Minibinder replacements against a Sphingomonadaceae transcriptional regulator

The starting design was a 66-residue minibinder with three helices, modelled against a transcriptional regulator from Sphingomonadaceae. Every structure and effect described here came from prediction, and none was measured.

The target, possibly one domain of the protein: MAQDDQAPIAAHALQLALKAAGDNQSELARVCGCSQGAVWQMLNKPQPRLSHLYVLKVEQAYGIPRHLLRPDIYPRPIEAVQTDQVQAA

The starting binder: SEIEAEAERRLNEFDDDTEANPNRAQGGQPQPPAPGEKSFRERLKEQNKEAHRAAREALVRRLAAQ

Here is the predicted structure of the unmutated complex.
């Protein structure tokens, strides 16, 4: 599995969220329910990605799918179907 | 289990470097301010707890599938 591919995906999705908020970190913070400083920190990490606390709020607000925002947590719809069919449960 | 502990560690790893970490004293101690402010903060805390649980469950499922 290409773990390196997930990091760029998450960084791009966070940039999409910021763009949807009008390039306004304070507006993105309002959507997330966090401080603007928390948004700044997420954007300035070595591997930027949205905190798991805000993924669903950003998905609901802007339509950015959770599997793009955090592909390390949420599988793509195709991967989720394949995971369910593995019969691990 | 070990998978659940790993999921929790991964979720907290990122948040330790941000104000978003629910285990940090974000916003300081609760004070008895205006009633509306109290209700708003309480709703955010509940939403964050629910979001953490949902992410943990999803990550547990992902790790178990490896």
């Amino acid at each position: 599995m290409a773990q390196d591919d997930q990091a760029p995906i998450a960084a791009h999705a966070l940039q999409l969220a910021l763009k949807a908020a009008g390039d306004n970190q304070s507006e993105l913070a309002r959507v997330c329910g966090c401080s603007q400083g928390a948004v700044w920190q997420m954007l300035n990490k070595p591997q930027p990605r949205l905190s798991h606390l805000y993924v669903l709020k950003v998905e609901q607000a802007y339509g950015i799918p959770r599997h793009l925002l955090r592909p390390d947590i949420y599988p793509r719809p195709i991967e989720a179907v394949q995971t369910d069919q593995v019969q691990a449960a | 289990s070990e998978i659940e502990a790993e999921a929790e560690r991964r979720l907290n790893e990122f948040d330790d470097d941000t104000e978003a970490n629910p285990n940090r004293a974000q916003g300081g101690q609760p004070q008895p301010p205006a009633p509306g402010e109290k209700s708003f903060r309480e709703r955010l805390k509940e939403q964050n707890k629910e979001a953490h649980r949902a992410a943990r469950e999803a990550l547990v499922r992902r790790l178990a599938a490896q």

The binder's first helix lay across target M42, K45, R49 and H52. Its second reached target K57, and its third ran past target H52 and L53 to the loop from P71 to Y74. Each mutant was made from the working design, the best one so far, and compared with it.

Mutant 1. We begin with F14D, in the first helix. Binder F14 had packed against target M42, K45 and R49, with a backbone hydrogen bond to K45. With this replacement, the binder was predicted to bind far more strongly. The pose shifted, and D14 formed salt bridges with target R49 and R70, touched S51, and hydrogen-bonded to the side chain and backbone of target H52. A carboxylate probably suited this basic, polar site better than a phenyl ring. This became the working design.

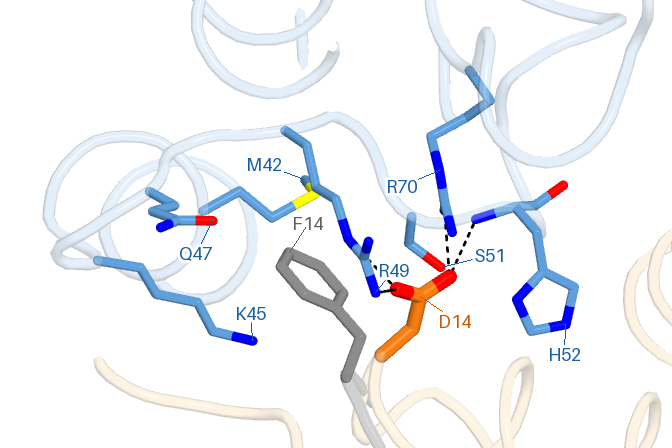
F14D near target R49, H52 and R70, with the old side chain gray, the new one orange and target residues blue. Dashes in these pictures mark polar contacts in a single prediction; the text counts only contacts that most of the models share.

Mutant 2. Next came T18L and N21E, at two first-helix positions without steady target contacts. Against the working design, predicted binding was judged worse, and the pair was dropped. The pose moved: L18 reached target A38, E21 found no partner, and binder Q47 lost target K57. Neither replacement could be blamed individually.

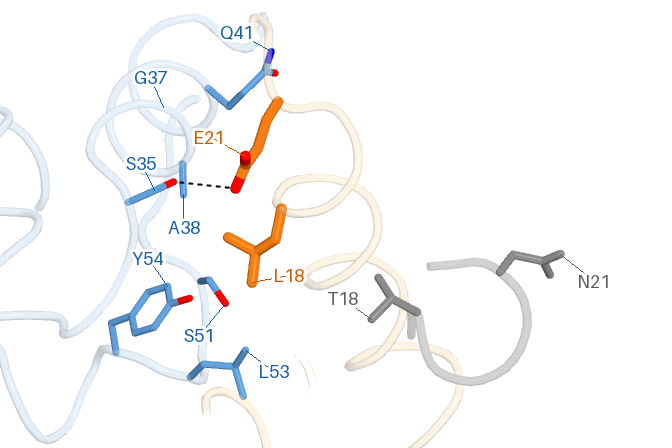
T18L and N21E near target A38 and Q41, with the old binder laid onto the new pose.

Mutant 3. Here N21E was paired with H52N, in the third helix. Binder N21 had no steady partner, while binder H52 packed against and hydrogen-bonded to its namesake, target H52. The modelled interface was plausibly less stable, so neither was kept. N52 retained the hydrogen bond without the packing, E21 remained unpaired, and binder L11 and N48 lost target I73 and L53, respectively. Thinner packing may have contributed.

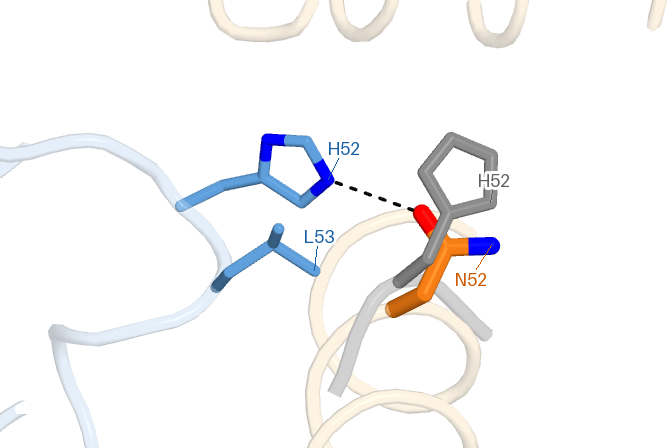
H52N beside target H52 and L53.

Mutant 4. H52N, again replacing the ring against target H52, was now joined by A54E. Binder A54 had only grazed target L56 and Y74. With these replacements, weaker binding was predicted, and both were set aside. In a shifted pose, N52 kept its hydrogen bond and touched target L53, while E54 packed on L56 and formed a salt bridge with R66. Binder Q47 and R62 lost contacts with target K57 and I73, so the new ion pair may have come at a cost elsewhere.

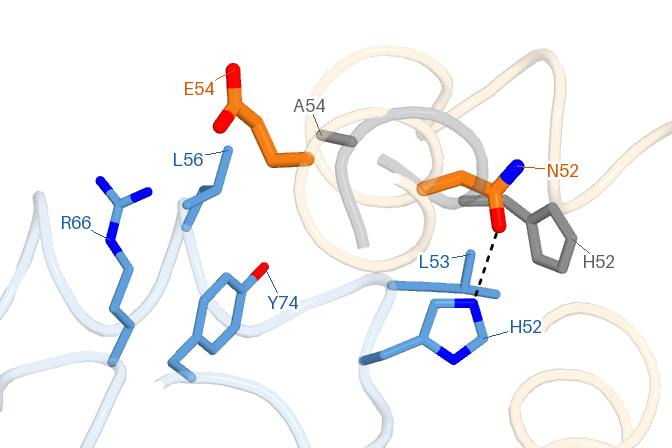
H52N and A54E near target H52, L53, L56 and R66.

Mutant 5. Further along the third helix came A58I and R61N. Binder A58 rested on target Y74, and R61 had no steady partner. Predicted binding was judged about equivalent, and the working design stayed. I58 touched both target I73 and Y74, N61 touched nothing steadily, and binder L59 lost I73. One hydrophobic contact may simply have been traded for another.

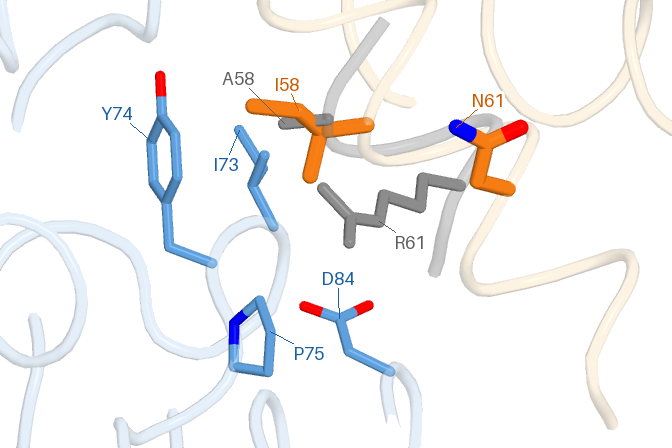
A58I and R61N near target I73, Y74 and P75.

Mutant 6. Back in the first helix, we come to D15L and T18L. Neither old residue had a steady target contact in the working design. The modelled interface was plausibly more stable, and both were carried forward. The pose shifted, bringing L15 and binder L44 onto target L53, while L18 brushed the surface around A38, M42 and Y54. Binder D17 also gained a salt bridge with target K45. Covering L53 with nonpolar side chains was a likely benefit, though neither leucine was introduced alone.

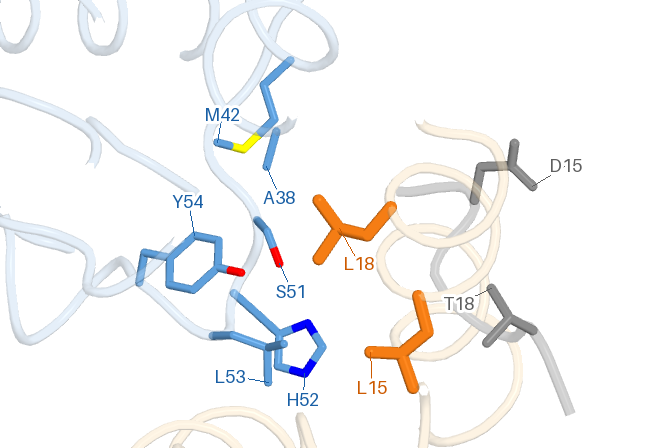
D15L and T18L near target M42, L53 and Y54, with the old binder laid onto the new pose.

Mutant 7. A51I and A55W enlarged two third-helix alanines. Binder A51 sat against target L53 and L56, and A55 against target H52 and I73. Edited this way, the binder was expected to bind far less strongly, and the pair was discarded. The model could not place it reliably, so there were no new contacts to read. One or both side chains were probably too bulky for this close-fitting face.

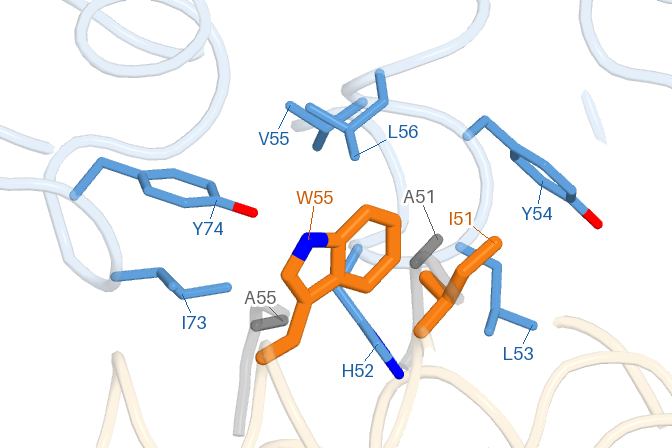
A51I and A55W near target H52, L53, L56 and I73.

Mutant 8. D17E lengthened a first-helix acid that packed against target K45 and formed a salt bridge with it. Predicted binding came out about the same, and D17 stayed. E17 made the same contacts, presumably because a flexible lysine could meet either carboxylate.

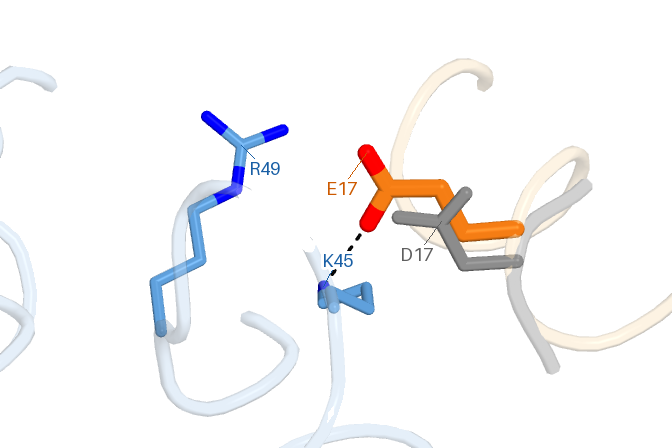
D17E beside target K45 and R49.

Mutant 9. Now take N21E alone. By this point, binder N21 hydrogen-bonded to the backbone of target G37 and packed against Q41. The modelled interface was plausibly less stable, and N21 was retained. E21 held neither contact. An amide can donate a hydrogen bond where a carboxylate cannot, which may explain the loss, and this replacement may also have burdened mutants 2 and 3.

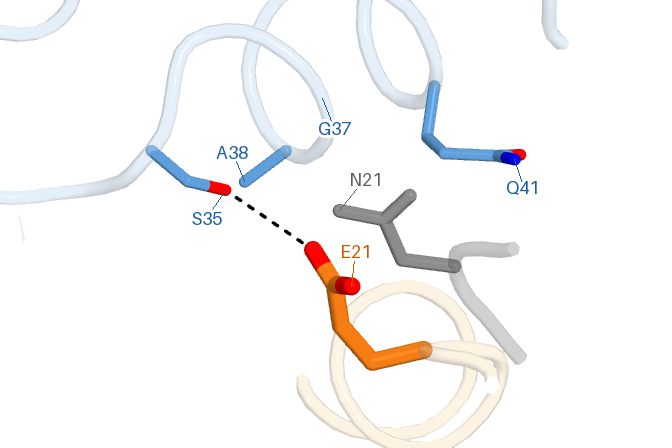
N21E near target G37 and Q41.

Mutant 10. L18T and P22Y came together. Binder L18 had only brushed the patch around target S51 and Y54, and P22 had no steady contact. With this pair, the binder was predicted to bind about as strongly, so the working design stood. T18 hydrogen-bonded to target S51 and Y22 skimmed S35, while binder E13 lost its salt bridge with target R49. Gains and losses may have cancelled, and leucine at 18 did not look indispensable.

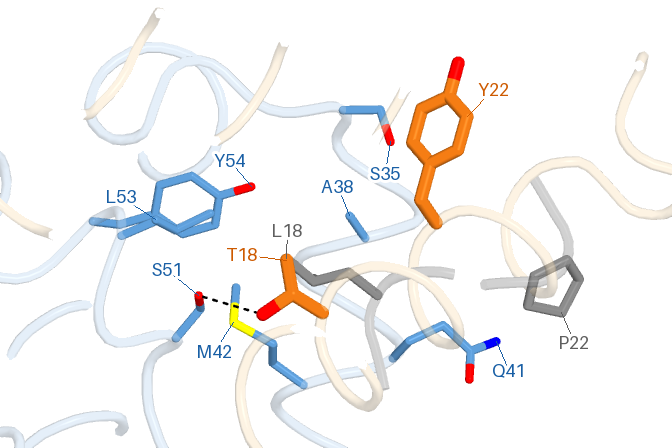
L18T and P22Y near target S35, S51 and Y54.

Mutant 11. L59M replaced a third-helix leucine that packed against target I73. Predicted binding was judged far worse, and the leucine stayed. No trustworthy pose emerged. One contact hardly explained so large an effect, although the branched leucine may also have supported the binder's own fold.

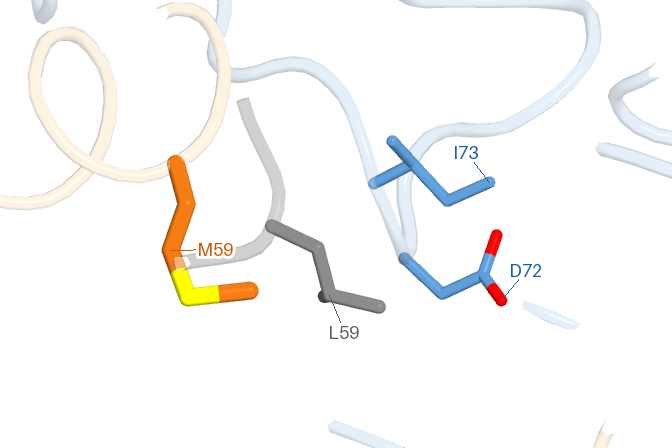
L59M near target D72 and I73, with the variant laid onto the earlier design's pose.

Mutant 12. A55M changed only the alanine facing target H52 and I73. The resulting interface was plausibly less stable in the model, and the replacement was not adopted. M55 additionally reached target V55, L56 and Y74, but binder E13, A51 and H52 lost contacts with target R49, L56 and H52, respectively. The longer side chain probably wedged its neighbours away, consistent with crowding in mutant 7.

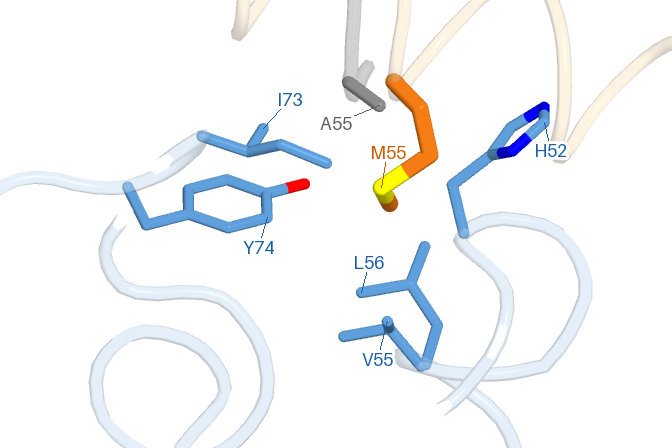
A55M among target H52, V55, L56, I73 and Y74.

Mutant 13. P22H was combined with H52S. Binder P22 had no steady partner, and binder H52 still packed and hydrogen-bonded against target H52. So edited, the binder was predicted to bind more strongly, and it became the working design. H22 made no steady contact and S52 only grazed target H52 and L53, but binder E50 gained packing on target L56, and R62 on target D72. Serine may have let the third helix settle. However, the two mutants with the smaller asparagine there had fared worse, and P22H could equally have been responsible.

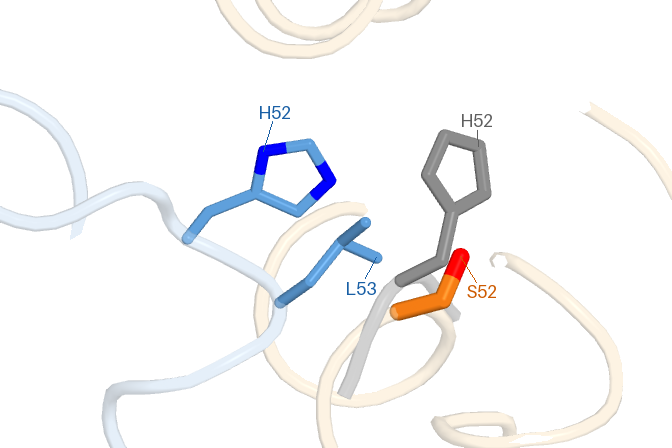
H52S beside target H52 and L53.

Mutant 14. D14E lengthened the binder acid that bridged target R49 and R70 and engaged S51 and H52. Its predicted binding was judged roughly equivalent, and D14 remained. E14 preserved both salt bridges and the hydrogen bonds to target H52, and added one to S51, while binder E13 lost R49. Charge seemed to matter more here than exact length.

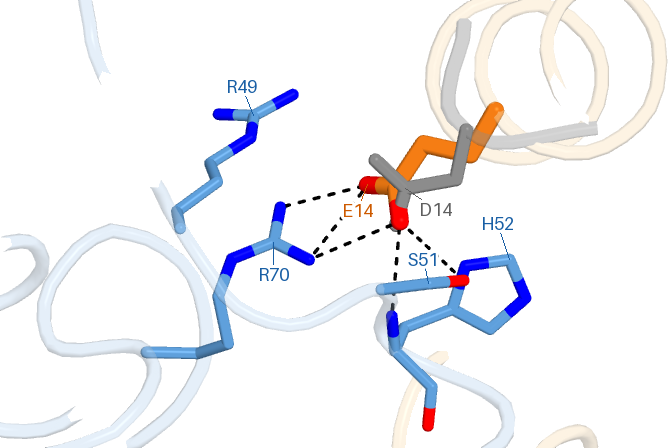
D14E among target R49, S51, H52 and R70.

Mutant 15. L18W replaced a binder leucine that now packed against target Y54. The modelled interface was plausibly far less stable, and L18 was kept. W18 touched target A38, M42, S51 and Y54, so lost contacts did not explain the result. The rigid indole may have fitted poorly where leucine and threonine had both been accommodated.

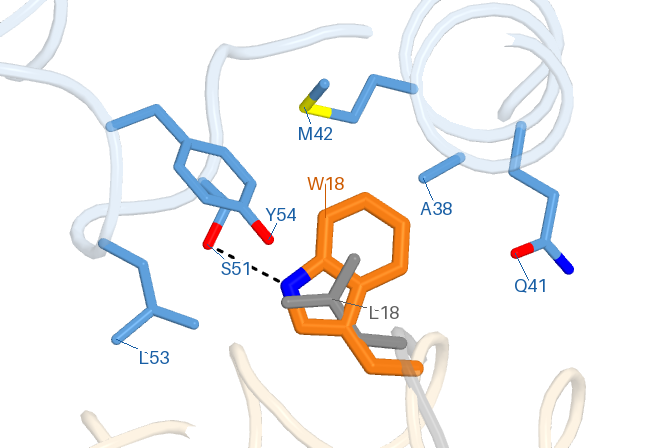
L18W among target A38, M42, S51 and Y54.

Mutant 16. N21H altered the binder asparagine lying against target Q41. With histidine there, much weaker binding was predicted, and the replacement was rejected. H21 touched target G37 instead, while binder N48 and E50 lost their packing on target Y54 and L56. As with glutamate, a larger side chain apparently failed to reproduce the small amide's fit.

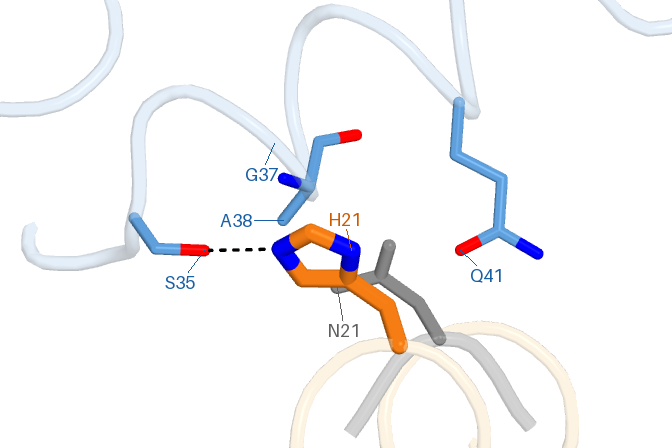
N21H near target G37 and Q41.

Mutant 17. Here I3E accompanied D14E. Binder I3, early in the first helix, had no steady target contact, while D14 held target R49, R70 and H52. Predicted binding was judged far worse, and neither was kept. The model found no dependable pose. Since D14E alone had changed little, suspicion fell on I3E or the combination, perhaps through disturbed packing within the binder.

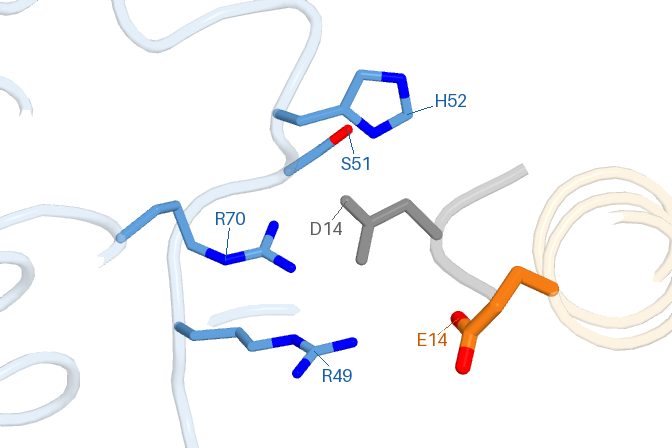
D14E near target R49, H52 and R70, with the variant laid onto the earlier design's pose.

The best design overall was mutant 13, carrying F14D, D15L, T18L, P22H and H52S. Its interface was confidently modelled, and its predicted binding was far better than that of the start.

The final binder: SEIEAEAERRLNEDLDDLEANHNRAQGGQPQPPAPGEKSFRERLKEQNKEASRAAREALVRRLAAQ

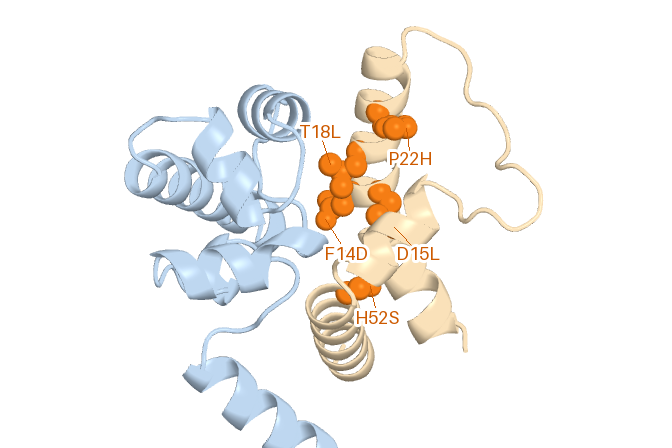
The whole final complex, with the target pale blue, the binder pale orange and side chains differing from the start as orange spheres.

So what did this target want? Above all, the predictions favored an acid at binder position 14, either aspartate or glutamate, to meet target R49, R70 and H52. Either acid also served at 17, opposite target K45. They favored nonpolar cover for target L53 from binder L15 and L44, a modest side chain at 18, and asparagine at 21 beside target Q41. On the third helix, they favored small residues at 51 and 55 against target H52, L53, L56 and I73, with binder R62 reaching the backbone of target P71 and D72. Serine at binder 52 was favored only as tested, together with H22.

The predictions argued against tryptophan at 18, glutamate or histidine at 21, added bulk at 55, methionine at 59 and probably an acid at 3. Side chains that merely touched more of the target were often no better in the models, and sometimes much worse.